Single swaps in a minibinder against dTDP-4-dehydrorhamnose 3,5-epimerase

The starting design, a 63-residue minibinder, lay along an exposed strand of bacterial dTDP-4-dehydrorhamnose 3,5-epimerase.

Target: MDGDLVPKTGLKVKPVAIAGVRLRPLTPAPDLRGSLCEIHRDSWELAARPVQWDFINTRRHVLRGVHVHRLRVDYIVVVGGRATIGLADLRRDGPSFRRGMTLQAEGEAPQVLIIPPGVAHGIYAHDPVTYLYGLSAYYDGVDQAGCRFDDPDLDIDWPSRAPILLPRDADLPDFATLLRQFEAAGGVPRRS

Starting design: MTKRIEVVSPNGIIFEVEAPIGLSPEEEKEMYEEAFEIFKKLTGGDAEVARKLVEQFKKRNAQ

The predicted pose of the binder on its target:
């Protein structure tokens, strides 16, 4: 344990791979009945407030994605099974443009992943996966674009080269096309 | 309560800074002194890079 870097003012600093992507551990509270784990409080002020939550079951070896939104923040909490989540930054004027990453998510150690607008994301299920998906704006079927999960320009090292895909995801364009479409639609609006 | 700020080193390393809000001027000065030491440690002891990171932090924290 190293206490000589414990900040006295409450300041916390950490390196991140993609700007604005956050991962926060959650704390299950066990007792004789089982356990309870709070997944969100508005008072945590993590990001734009989620207004919609979906409960999603994903079969083993399915990949959902890769999708990006201009106008909303997404929250992901894996609550059962094991998943790989892939992320890639489409924000041209940001410090992590074109960077990709993966992270592992397990229901036995739940964490909330916060994905800002302009960061493309997908989720691959190693086992049957249950996850909660929070959205800072209602799903409208319009603020959604995507590219093929395996595009080499995406910089995501997926654990499978042949996941099960819904036809819509199998038919997504390449990364270069996605980037042009995203920018032609206006990219991520500036904060006002 | 905290505010989240991102700063970028000259070699492209992105740091997320979670900064407390509502500090007195004295506390804020102490926070920036702590930030300098933390950035210096995270950048391998490079005081010039740490100073540049603190300057970005101050500017963005004031916005």

All structures and effects on binding came from a predictive model, not from measurement. The binder's second strand paired with the target's edge through backbone hydrogen bonds from I14, E16 and E18 to target V16, K14 and K12, respectively. Its first helix covered target V13 and the loop from P7 to L11, while its first strand lay near target A19, G20 and R22. Each trial made one swap in the working design, the best binder so far.

Trial 1 made E27K, in the first helix, where the glutamate only grazed target T9. The predicted interaction with the target suffered. The variant could not be placed reliably, and so faint an original contact did not explain why.

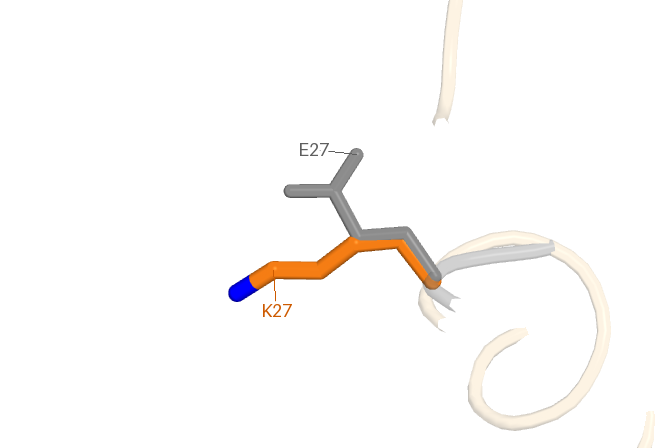
E27K overlaid on the earlier pose with no target residue in range; close-ups show old side chains gray, new ones orange and target residues blue. The close-ups each come from a single predicted structure, whose polar contacts are dashed; the description keeps to bonds found in a majority of the models.

Trial 2 tested V17L in the second strand, where valine rested against target V13. The swap produced weaker predicted binding. No dependable pose emerged; leucine is longer and less inclined to form strands, and may have fitted poorly here.

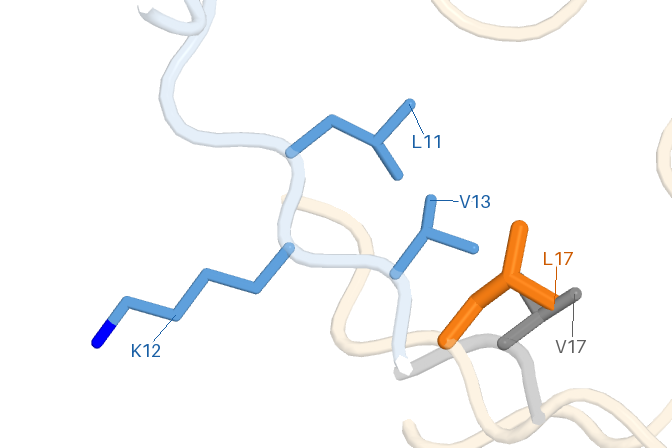
V17L beside target L11, K12 and V13.

In trial 3, E16I replaced a glutamate that engaged target K14 through both backbone pairing and a salt bridge. Computed affinity was lower than for the working design. The binder's position became uncertain, perhaps because isoleucine could not complement the lysine's charge.

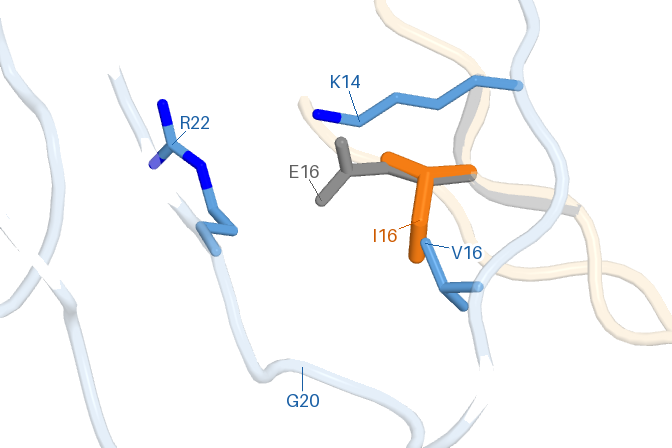
E16I overlaid on the earlier pose, with target K14, V16, G20 and R22.

Trial 4 introduced E6L in the first strand, where glutamate touched target A19 and hydrogen-bonded to the backbone of target G20. The modelled interaction suffered, and no clear pose was found. Leucine presumably gave up the hydrogen bond without supplying enough packing in exchange.

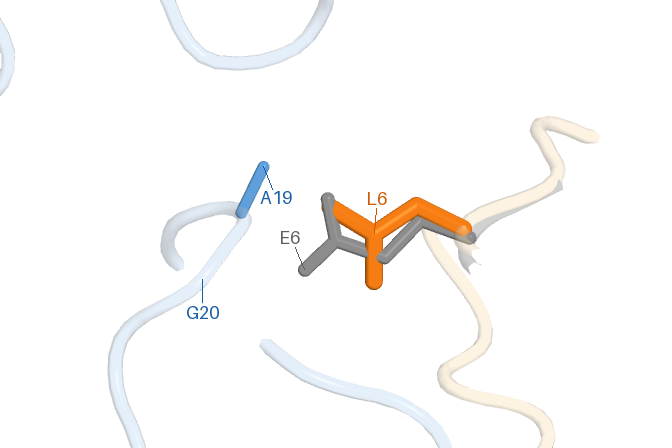
E6L overlaid on the earlier pose, with target A19 and G20.

Trial 5 made M31F, at a first-helix methionine lying against target T9 and L11. The result was much weaker predicted binding. The variant had no trustworthy placement, possibly because a rigid ring could not follow the loop as flexible methionine did.

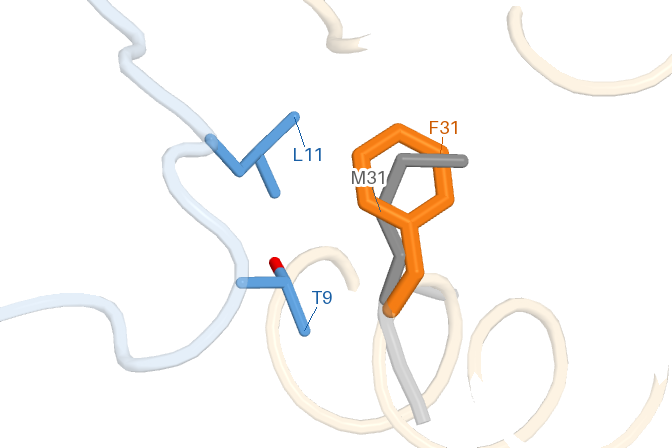
M31F overlaid on the earlier pose, with target T9 and L11.

Trial 6 returned to the glutamate beside target A19 and G20 with E6F. Predicted affinity was far higher, and this variant became the working design. The ring settled against target V16, M101 and T102, and neighbouring contacts shifted. Binder R4 left the like-charged target R22, forming a salt bridge with target D155 and a hydrogen bond to the backbone of target G100. Binder I14 gained target L103, while binder V8 lost target P95. A broad aromatic face probably anchored this arrangement in a way leucine could not.

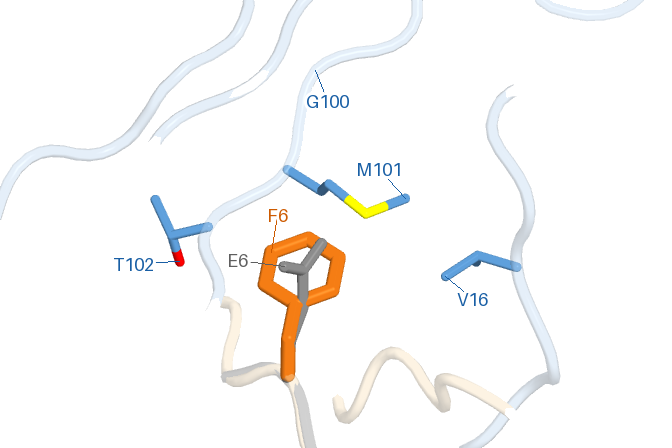
E6F with the old binder overlaid on the new pose, near target V16, G100, M101 and T102.

Trial 7 tested F39V, in the first helix, where phenylalanine contacted target V13. The computed interaction suffered badly, and the pose was left in doubt. The smaller valine likely opened a gap in the hydrophobic cluster around that target residue.

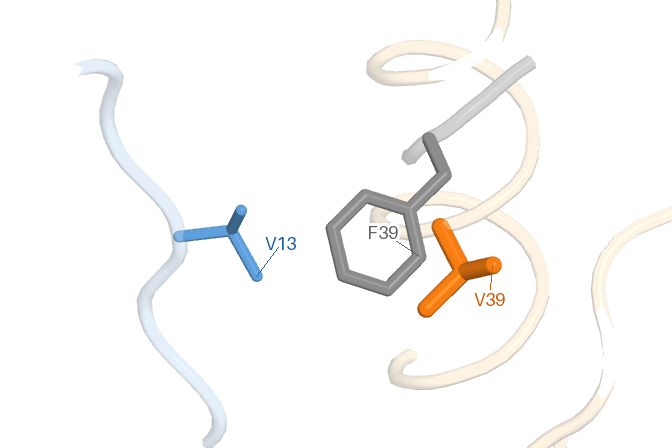
F39V overlaid on the earlier pose, with target V13.

Trial 8 made E16R. In the working design this glutamate paired with the backbone of target K14 and leaned on target K14 and V16. The swap gave much weaker modelled binding. No reliable complex was obtained; a positive charge beside the target's lysine may have been repelled.

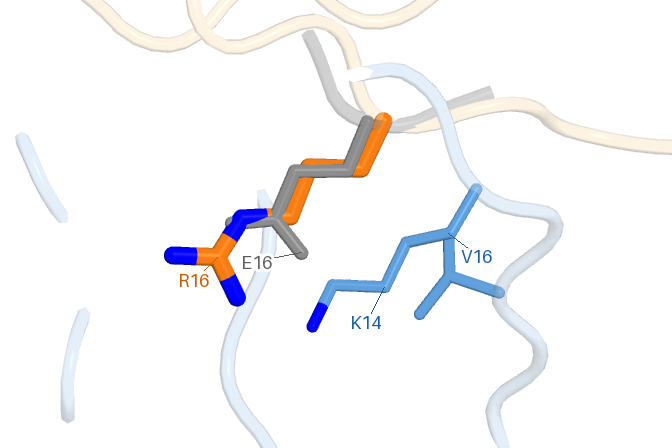
E16R beside target K14 and V16.

In trial 9, R60Q altered a second-helix arginine that touched target Q104. Predicted affinity was far higher, and the swap was carried forward alongside E6F. Glutamine touched the same residue, and binder I38 regained a contact with target P7. A shorter, neutral, polar side chain may have suited the target's glutamine, but these small differences did not account for the size of the gain.

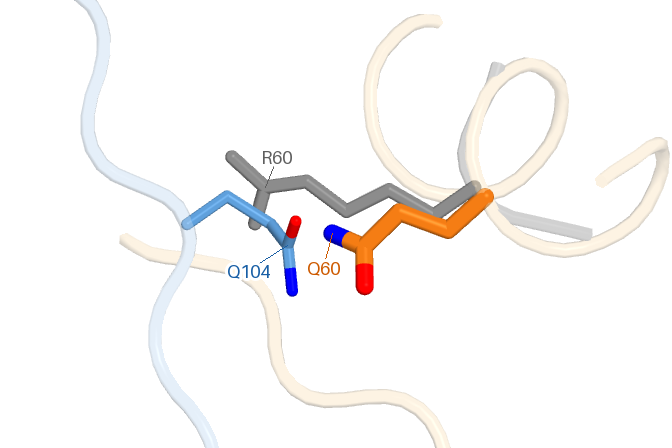
R60Q beside target Q104.

Trial 10 tested E27S, at the glutamate on the fringe of target T9. The predicted interaction was essentially unaffected, and the swap was not kept. Serine likewise just brushed that threonine, and binder R4 lost its hydrogen bond to target G100. The position apparently needed no negative charge, although it had not accommodated lysine.

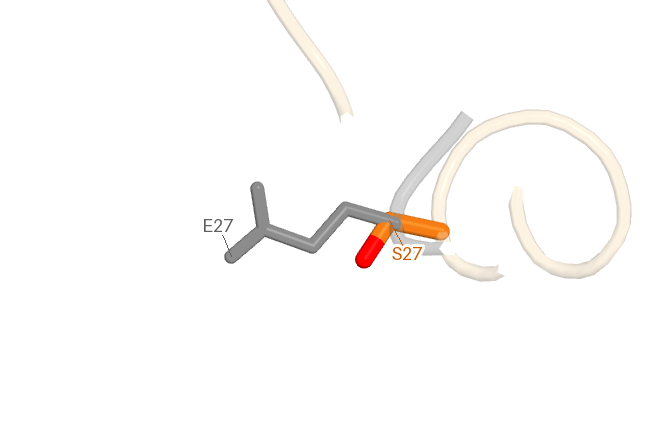
E27S, with no target residue near enough to be drawn.

Trial 11 made Q60M, replacing the glutamine that lay against target Q104. This produced weaker computed binding. Methionine kept the contact, so the cause was not evident, though an amide may be the better partner for this polar surface.

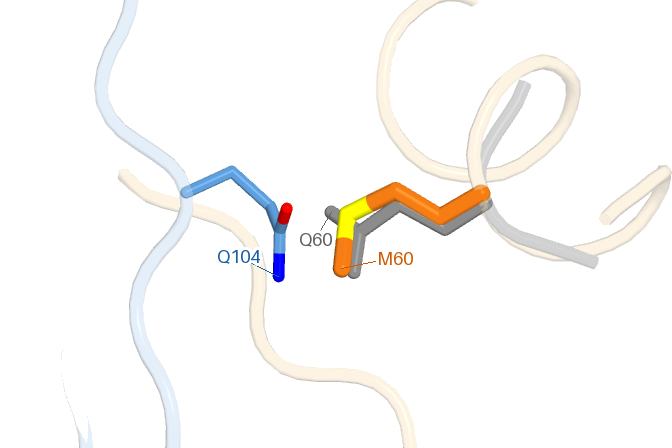
Q60M beside target Q104.

Trial 12 introduced R4L, at the first-strand arginine bonded to target D155 and the backbone of target G100. Modelled affinity was far lower. Leucine only skimmed target R22, binder F6 traded target M101 and T102 for A19, and binder V8 lost target L23. Binder G12 and I14 returned to target R99 and P95, respectively. This drift toward the starting arrangement suggested that the arginine had helped hold the ring in place.

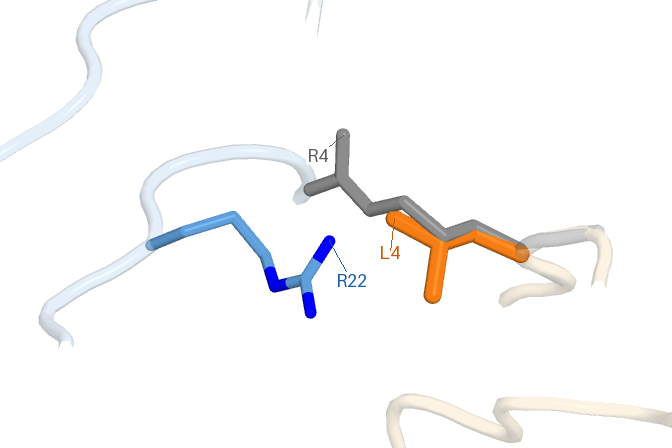
R4L with the old binder overlaid on the new pose, near target R22.

Trial 13 made R4N, at the same arginine linking to target D155 and G100. The predicted interaction suffered severely. Asparagine made no lasting contact, and binder F6 lost target V16, M101 and T102. Several starting contacts returned, including the salt bridge from binder E16 to target K14. Polarity alone seemed no substitute for arginine's reach and charge.

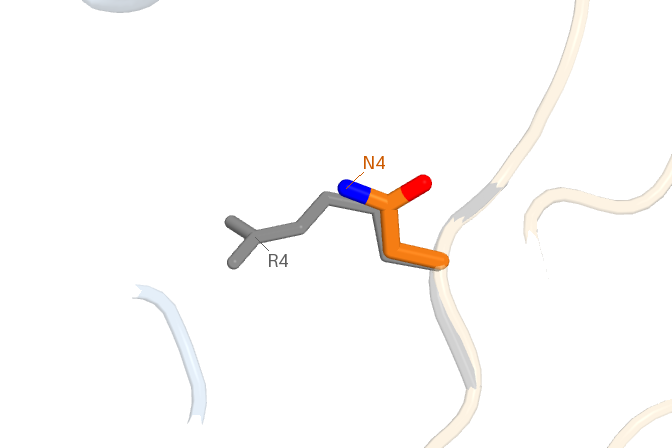
R4N with the old binder overlaid on the new pose and no target residue in range.

In trial 14, F6N replaced the ring seated against target V16, M101 and T102. The outcome was much weaker computed binding. Asparagine touched only target L103, and binder R4 lost its hydrogen bond to target G100, although binder E16 recovered its salt bridge with target K14. A small polar group probably left the largely hydrophobic patch poorly covered.

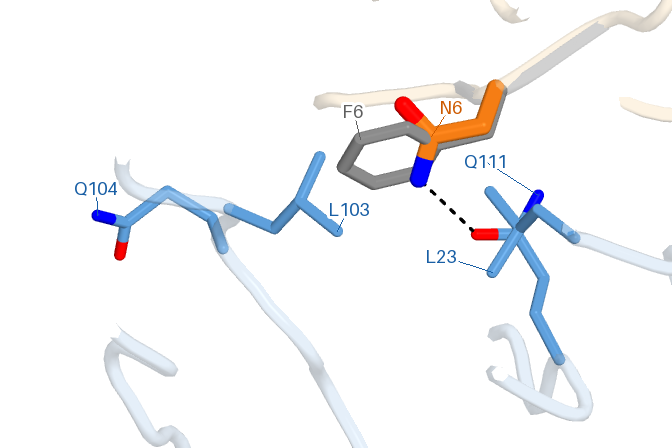
F6N with the old binder overlaid on the new pose, near target L23, L103, Q104 and Q111.

Trial 15 tested F6Y, again at the phenylalanine contacting target V16, M101 and T102. Predicted affinity was similar, and the working design kept phenylalanine. Tyrosine preserved all three contacts and hydrogen-bonded to the backbone of target G100, while binder R4 lost its own bond there. Binder E16 again formed its salt bridge with target K14. The shared ring appeared to matter more than the added hydroxyl.

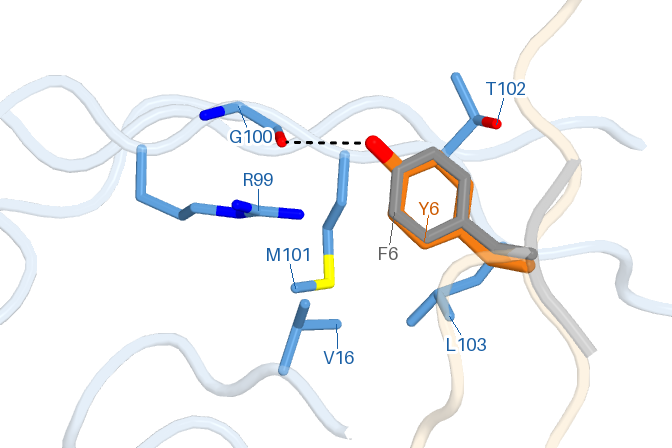
F6Y among target V16, R99, G100, M101, T102 and L103.

Trial 16 made A35R, at a first-helix alanine in marginal contact with target L11. The modelled interaction suffered greatly, and the binder could not be positioned with any certainty. A long, charged side chain probably crowded the tight, nonpolar space between helix and target.

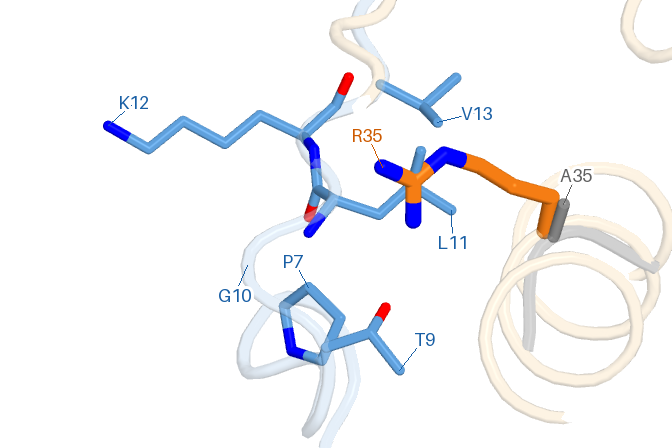
A35R overlaid on the earlier pose, with target P7, T9, G10, L11, K12 and V13.

The best design overall was E6F+R60Q, which had a confidently modelled interface and was predicted to bind far better than the start.

Final design: MTKRIFVVSPNGIIFEVEAPIGLSPEEEKEMYEEAFEIFKKLTGGDAEVARKLVEQFKKQNAQ

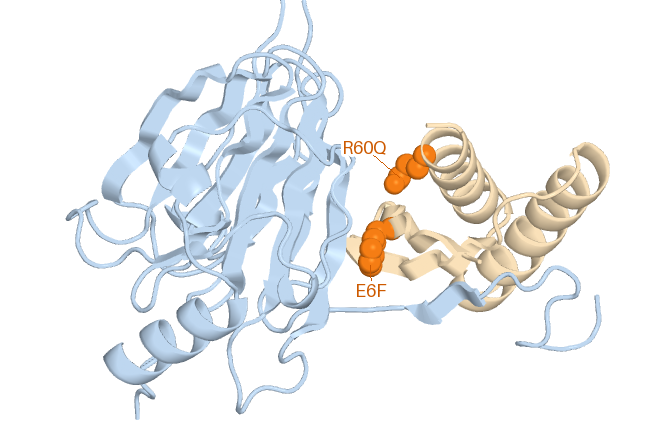
The final complex, with the target pale blue, the binder pale orange and side chains that differ from the start as orange spheres.

The predictions favored a binder that paired its second strand with target K12, K14 and V16 and surrounded target V13 with hydrophobic side chains, including V17 and the bulky F39. Beside this core, they favored an aromatic ring at binder position 6 against target V16, M101 and T102, together with arginine at position 4 reaching target D155. Glutamate was preferred at binder position 16, near target K14, and glutamine at position 60, against target Q104. Along the target's P7 to L11 loop, flexible M31 and small A35 fared better than their replacements. Binder E34, hydrogen-bonded to that loop, and K59, salt-bridged to target E106, were part of the final interface but were never varied.

The predictions argued against positive charge at binder positions 16, 27, 35 and 60, against added bulk at 17, 31 and 35, and against shortening the side chains at 4 and 39. They also disfavored leucine or asparagine at 6, and trading the polar residues at 16 and 60 for hydrophobic ones.